# Shaping a nanobody against MsrB

The target is the peptide methionine sulfoxide reductase MsrB: MNTYIKYFTPVVLVGGLIFWTISTADTKSPEITANNNDHTSMTEPNSEYKRPSEEELRDRLSPMQFQVACNEGTEPAFRNEYWDNKKPGIYVDVISGKPLFSSIHKYDSGTGWPSFWKPIDEGEIVEEVDNSSFMTRTEVSSKTGETHLGHVFPDGPKPSGLRYCINSAALRFIPVEDLEARGYGKYLPLFDKPEKKAE

The starting nanobody is: EVQLVESGGGLVQPGGSLRLSCAASGFTISDILTAWYRQAPGKGRELVAGIDPDDYTFYADSVKGRFTISRDNAKNTLYLQMNSLRPEDTAVYYCAALEQAPGTPDVRFHWGQGTLVTVSS

Modelled complex:
Amino acid sequence: MNTYIKYFTPVVLVGGLIFWTISTADTKSPEITANNNDHTSMTEPNSEYKRPSEEELRDRLSPMQFQVACNEGTEPAFRNEYWDNKKPGIYVDVISGKPLFSSIHKYDSGTGWPSFWKPIDEGEIVEEVDNSSFMTRTEVSSKTGETHLGHVFPDGPKPSGLRYCINSAALRFIPVEDLEARGYGKYLPLFDKPEKKAE
Amino acid sequence: EVQLVESGGGLVQPGGSLRLSCAASGFTISDILTAWYRQAPGKGRELVAGIDPDDYTFYADSVKGRFTISRDNAKNTLYLQMNSLRPEDTAVYYCAALEQAPGTPDVRFHWGQGTLVTVSS
Repeated sequence: MNTYIKYFTPVVLVGGLIFWTISTADTKSPEITANNNDHTSMTEPNSEYKRPSEEELRDRLSPMQFQVACNEGTEPAFRNEYWDNKKPGIYVDVISGKPLFSSIHKYDSGTGWPSFWKPIDEGEIVEEVDNSSFMTRTEVSSKTGETHLGHVFPDGPKPSGLRYCINSAALRFIPVEDLEARGYGKYLPLFDKPEKKAE
Repeated sequence: EVQLVESGGGLVQPGGSLRLSCAASGFTISDILTAWYRQAPGKGRELVAGIDPDDYTFYADSVKGRFTISRDNAKNTLYLQMNSLRPEDTAVYYCAALEQAPGTPDVRFHWGQGTLVTVSS
């Protein structure tokens, strides 16, 4: 879990390695960027955005992220990264970096996945009827990333009455303190309402 | 038909212990995610602890280290061992079975009737 794969530093390039392997000290092997999730370059997409190929996504995403985001998989209840995350911030599309949900709309549904009563931008959410389970449901995916997210239900809290039940593996969380540095500073006003911070 | 019957609630002093039981019928307890929820006066129902078919256990932060979930497959029964009880643990405790739909982050709840736990000095 703690590869909190979402480190912004693609750091493997520099190895002062040395001495751990004397033979390695004799070789100048260039470090290739690891095949870990490299999200240091991911920012909010512009109008020129192009979705990566399936091969690129398979290389960039973890197996669970790929299975959920690209193959409509579902991760286990209560055994996923964000079901109990209480930190303030935004949740961006794991594929495109497009903001999808905010912590200010997140609530504890008790169901074992992160739940939101509205998205940041409704125009980014694509809805489709899904008859693949024991009842008819509405699947949600993202427009820009074409990412499978989860489902929306009409049993959520006011004011919307909606529950967006979302796989953590389709999301990447950016805490409030990192928004400016990551190029998401325009979303900071979402978090100003109760009081000004002296931080 | 799925049924869940809780027992073991009662009055206990702070620092005391209690063990809740939930007898399940209509399904095999090791096949479905089962959990304890609680509802304090004036509050919504909140997760306490759960165990899934892979024996993975999870707990609310407020009870970690004090409460232990377990099950006895031969008796088809879920347990919650509650130690170091505090007044804020006072609530009705509910057993639940969470039936997950294939391929989706969604569950259908089957609830027991609840058992009252009161922690009072």

The site has two main parts. Target F78 and W83 form an aromatic patch beside positively charged R79, met largely by the binder's framework and CDR2 loop. The binder's CDR3 loop lies across target T74, T111, W113 and R137. Numbering is sequential along each chain and follows no antibody scheme.

All structures and outcomes here are computed, not measured. Each variant swaps binder residues in the template, the best design so far.

## 1. D54E + L98R

Binder D54 forms a salt bridge with target R79, and binder L98 rests against target F78. How does this variant bind compared with the template?

Prediction: Far more weakly, so the template stays. No reliable pose emerges. A charge beside the aromatic patch may be costly, though either swap could be responsible.

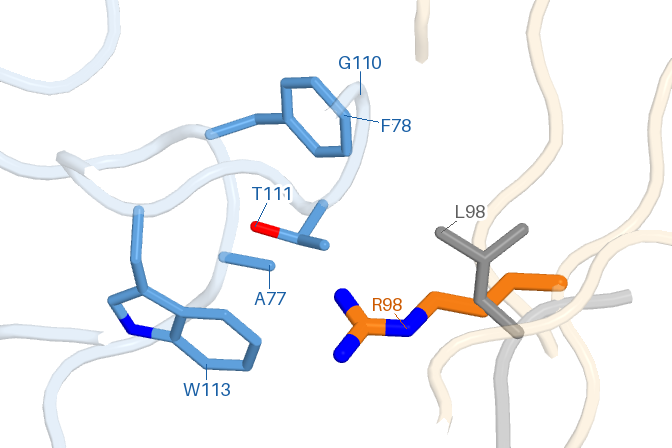
L98R near target F78 and W113, with the old side chain gray, the new one orange and target residues blue. Dashes in these pictures mark polar contacts in a single prediction; the text counts only contacts that most of the models share.

## 2. L33R + T104I

Binder L33 contacts target F78, and binder T104 contacts target R137. Briefly, what do these swaps do to binding?

Prediction: Little or nothing, and neither is kept. Both contacts survive, and R33 also meets target A77, hydrogen-bonding to its backbone. Extra contacts need not improve a design.

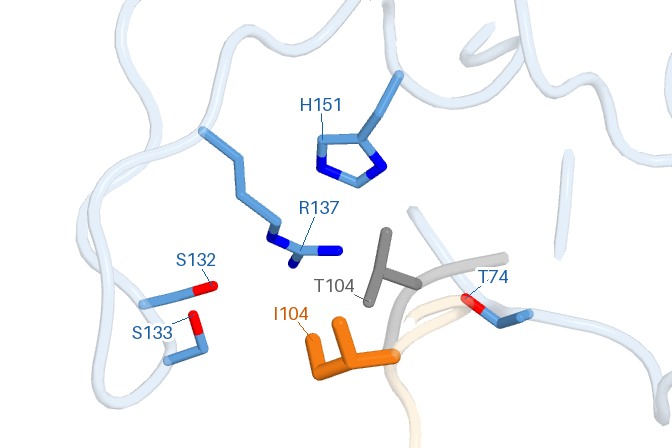
T104I beside target T74, R137 and H151.

## 3. D52K + F58A

Binder D52 pairs with target R79, while binder F58 lies against target F78. Is this variant a poorer binder than the template?

Prediction: Yes, far poorer, and it is dropped. Its pose is uncertain. Lysine probably repels the arginine, and alanine removes an aromatic ring, but the effects cannot be separated.

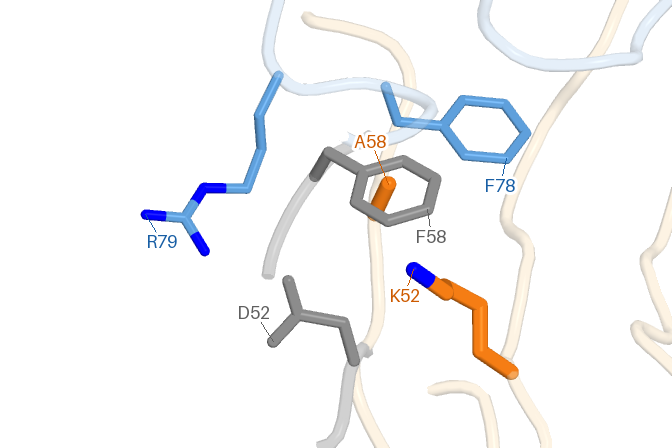
D52K + F58A with target F78 and R79.

## 4. F58I + L98H

Binder F58 and L98 both press against target F78. Does this variant bind less well than the template?

Prediction: Yes, far less well, so the template stands. Both new residues still reach target F78, and I58 also meets target W83. The contacts do not explain the loss, though altered shape or histidine's polarity might.

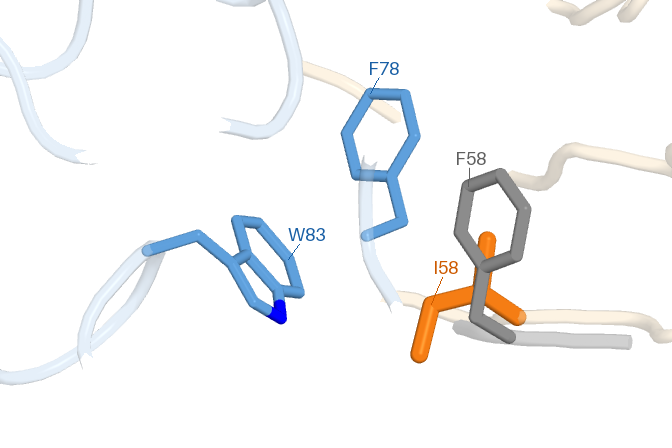
F58I against target F78 and W83.

## 5. Q100F

Binder Q100, in CDR3, only grazes target A77 and W113. How does this variant's binding compare with the template's?

Prediction: It is about the same, and the swap is not kept. F100 packs against both residues, but binder V107 loses its contact with target W113, perhaps cancelling the gain.

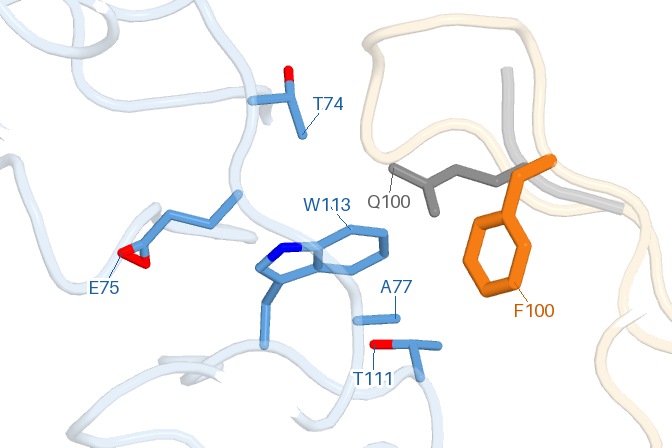
Q100F near target A77 and W113.

## 6. F58L + L98I

Binder F58 and L98, both touching target F78, receive other hydrophobic side chains. What is the effect on binding?

Prediction: It is greatly impaired, and both swaps are discarded. No dependable pose is found. Hydrophobic character alone seems insufficient at one or both positions.

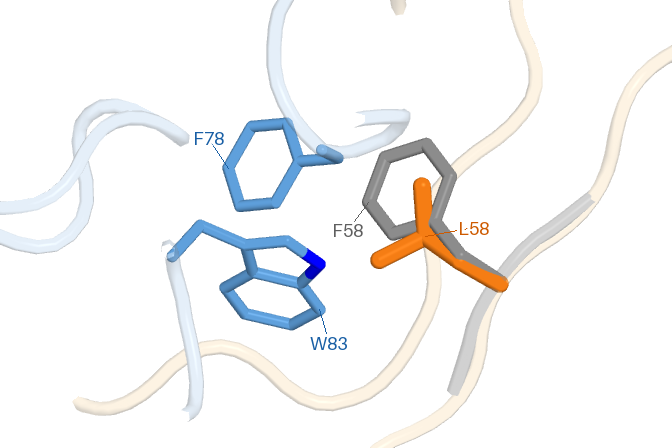
F58L with target F78 and W83, the variant overlaid on the template's pose.

## 7. G103D + R108K

In the binder's CDR3, G103 brushes target T74, and R108 makes no lasting contact. Is this variant a poorer binder than the template?

Prediction: No, it is a better binder and becomes the template. D103 only skims target T74 and H151, and K108 remains unengaged. Neither explains the gain directly; replacing flexible glycine may help settle the loop.

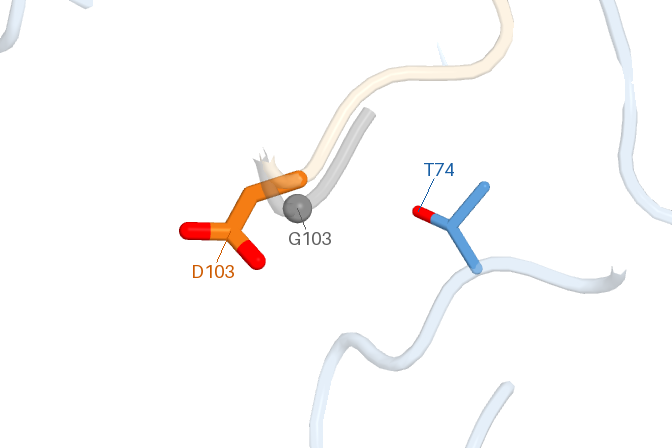
G103D beside target T74.

## 8. D103N + P105K

Binder D103 skims target T74 and H151, while binder P105 nestles among target T74, W113, H151 and C165. Does this variant bind less well than the template?

Prediction: Yes, less well, so it is set aside. N103 gains a backbone hydrogen bond to target T74, but the pose shifts and K105 misses target H151. Binder D106 loses its salt bridge to target R163, and binder V107 leaves target T111. Lysine may be too long here.

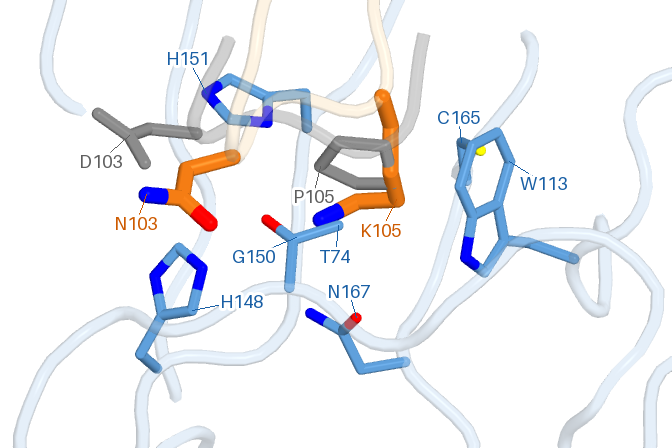
D103N + P105K near target T74, W113, H151 and C165, with the template overlaid on the new pose.

## 9. F58P

Binder F58 now lies against both target F78 and W83. How does the proline variant bind relative to the template?

Prediction: More weakly, so F58 stays. Proline touches the same residues in a shifted pose. This lone swap suggests that the flat ring, or the backbone shape it allows, matters.

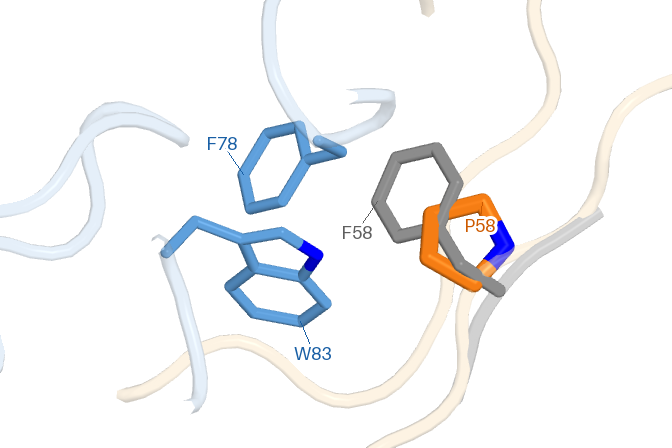
F58P with target F78 and W83, the template overlaid on the new pose.

## 10. D31S + A101E

Binder D31, in CDR1, has no stable contact, and binder A101 lightly touches target R137. Briefly, what happens to binding?

Prediction: It improves, and both swaps enter the template. E101 forms a salt bridge with target R137, while S31 stays unengaged. The charge pair is the likelier cause, though it is not tested alone.

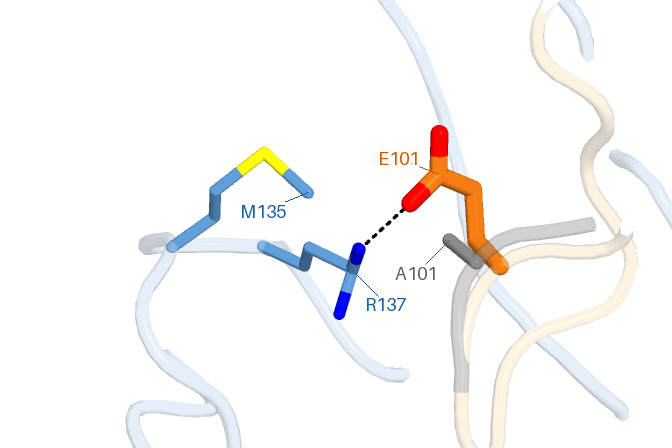
A101E near target M135 and R137.

## 11. F58Y + D103H

Binder F58 contacts target F78 and W83, and binder D103 grazes target T74 and H151. Is this variant a poorer binder than the template?

Prediction: Yes, poorer, and it is not kept. Those contacts persist and H103 also brushes target S132, but the pose moves. The added hydroxyl or the loss of aspartate could be responsible.

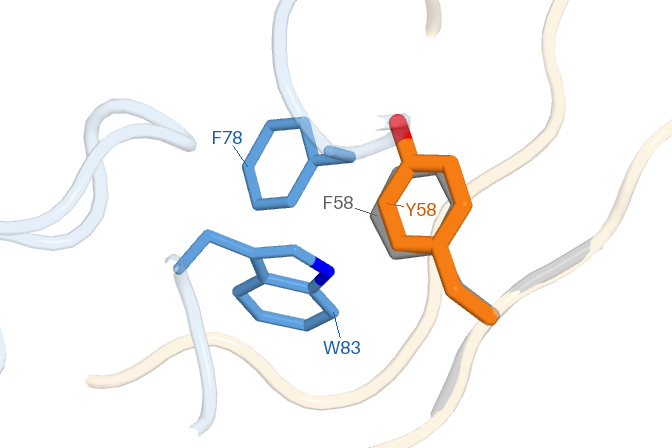
F58Y with target F78 and W83, the template overlaid on the new pose.

## 12. I32Y

Binder I32, in CDR1, has no consistent partner on the target. Does this variant bind less well than the template?

Prediction: No, about as well, and the template is unchanged. Tyrosine finds no steady partner either, which probably explains the indifference.

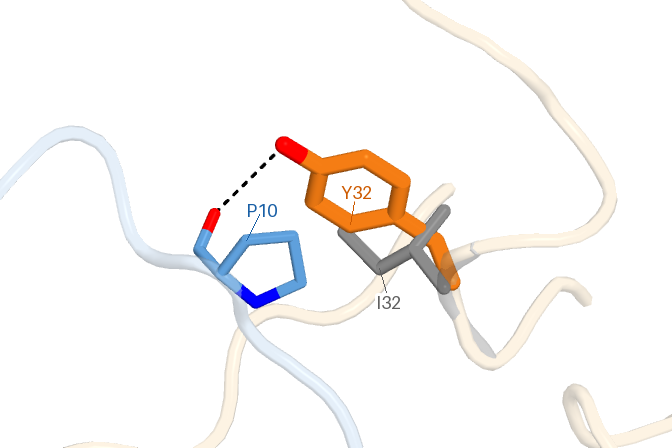
I32Y and target P10, with the template overlaid on the new pose.

## 13. P105N

Binder P105 sits against target T74, W113, G150, H151 and C165. How does this variant bind compared with the template?

Prediction: More tightly, making it the new template. N105 still contacts target W113 and C165 and adds hydrogen bonds to target H151 and N167. Binder T104 trades a hydrogen bond to target H151 for packing against target F153, and binder F109 leaves target T111. Asparagine probably satisfies polar groups that proline, with no hydrogen-bond donor, cannot.

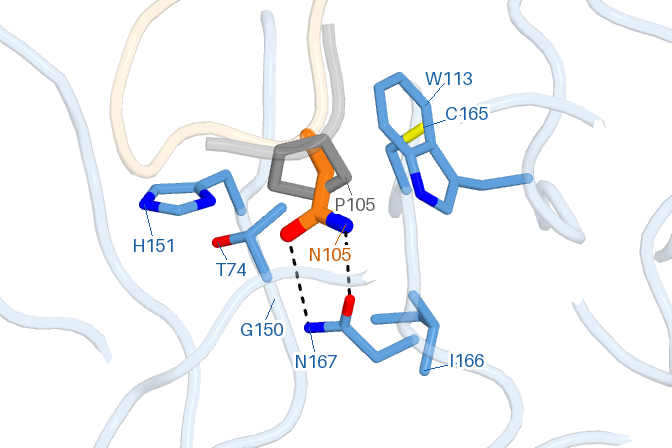
P105N among target W113, H151, C165 and N167.

## 14. F58E + Y59L

Binder F58 rests on target F78 and W83, and binder Y59 just reaches the latter. What do these swaps do to binding?

Prediction: They impair it severely and are dropped. E58 keeps target W83 but loses F78 and sits near negatively charged target D84; L59 has no lasting contact. Lost packing and charge repulsion are plausible causes.

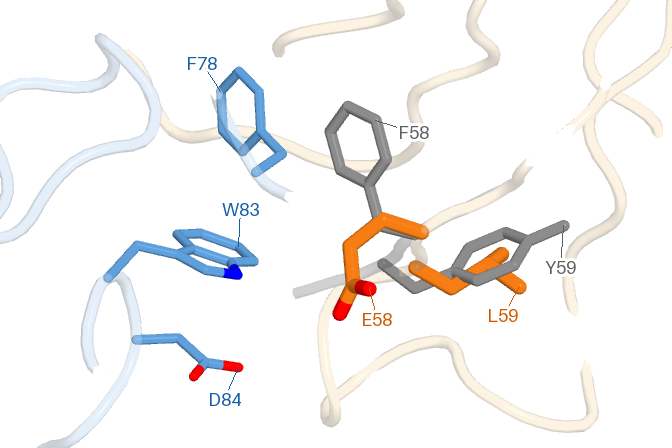
F58E + Y59L near target F78, W83 and D84.

## 15. Q100L + E101Y

Binder Q100 now hydrogen-bonds to the backbone of target E75 and A77 and leans on target W113. Binder E101 now only grazes target M135. Is this variant a poorer binder than the template?

Prediction: Yes, poorer, so the template stays. L100 merely brushes target A77 and W113, and Y101 skims target M135 and R137. Nearby CDR3 contacts rearrange, with both gains and losses. Losing glutamine's hydrogen bonds may contribute, but Q100F is tolerated in an earlier template, so the cause remains open.

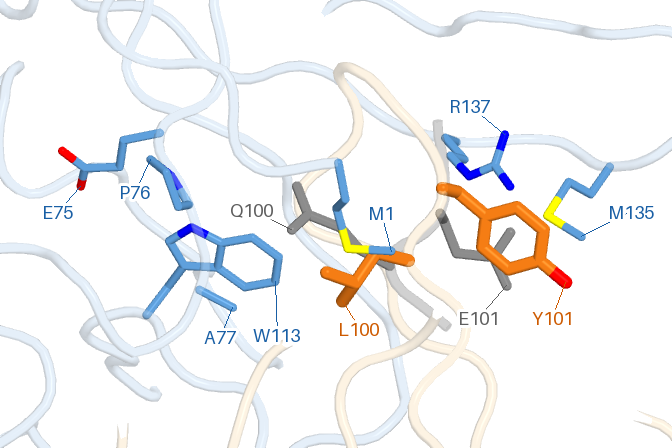
Q100L + E101Y near target E75, A77, W113, M135 and R137.

## What this target wants

The best design is variant 13, which carries D31S + A101E + G103D + P105N + R108K and is predicted to bind far better than the start.

Its sequence is: EVQLVESGGGLVQPGGSLRLSCAASGFTISSILTAWYRQAPGKGRELVAGIDPDDYTFYADSVKGRFTISRDNAKNTLYLQMNSLRPEDTAVYYCAALEQEPDTNDVKFHWGQGTLVTVSS

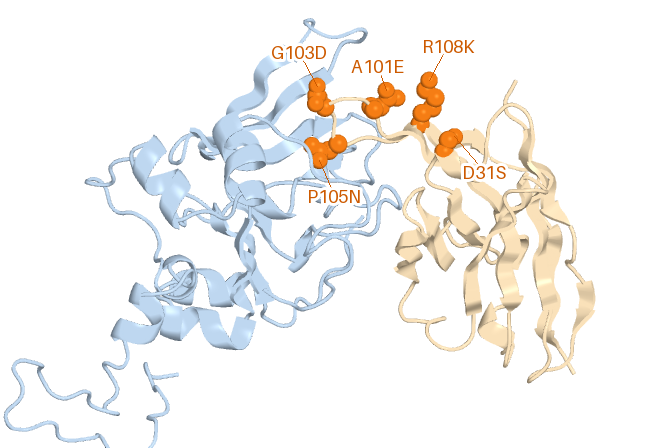
The final complex, with the target pale blue, the binder pale orange and side chains that differ from the start as orange spheres.

Around target F78 and W83, the predictions favor well-fitted hydrophobic side chains: binder L47, F58 and L98. Every variant that replaces F58 or L98 fares worse, although only F58P is tested alone. Next to this patch, binder D52 and D54 supply negative charges for target R79.

Along CDR3, the predictions favor polar residues. The clearest case is a compact amide at binder position 105, bonding to target H151 and N167. Binder Q100 bonds to the target backbone, binder residues 102 to 104 bond to target R137, and binder D106 pairs with target R163. Acidic residues at binder 101 and 103 accompany gains, but each arrives with a second swap, and the E101 salt bridge does not persist in the final model.

The predictions argue against replacing the F58 ring, putting charge at binder 58 or 98, disturbing the aspartates facing target R79, or placing lysine at binder 105, though most of these warnings rest on paired swaps.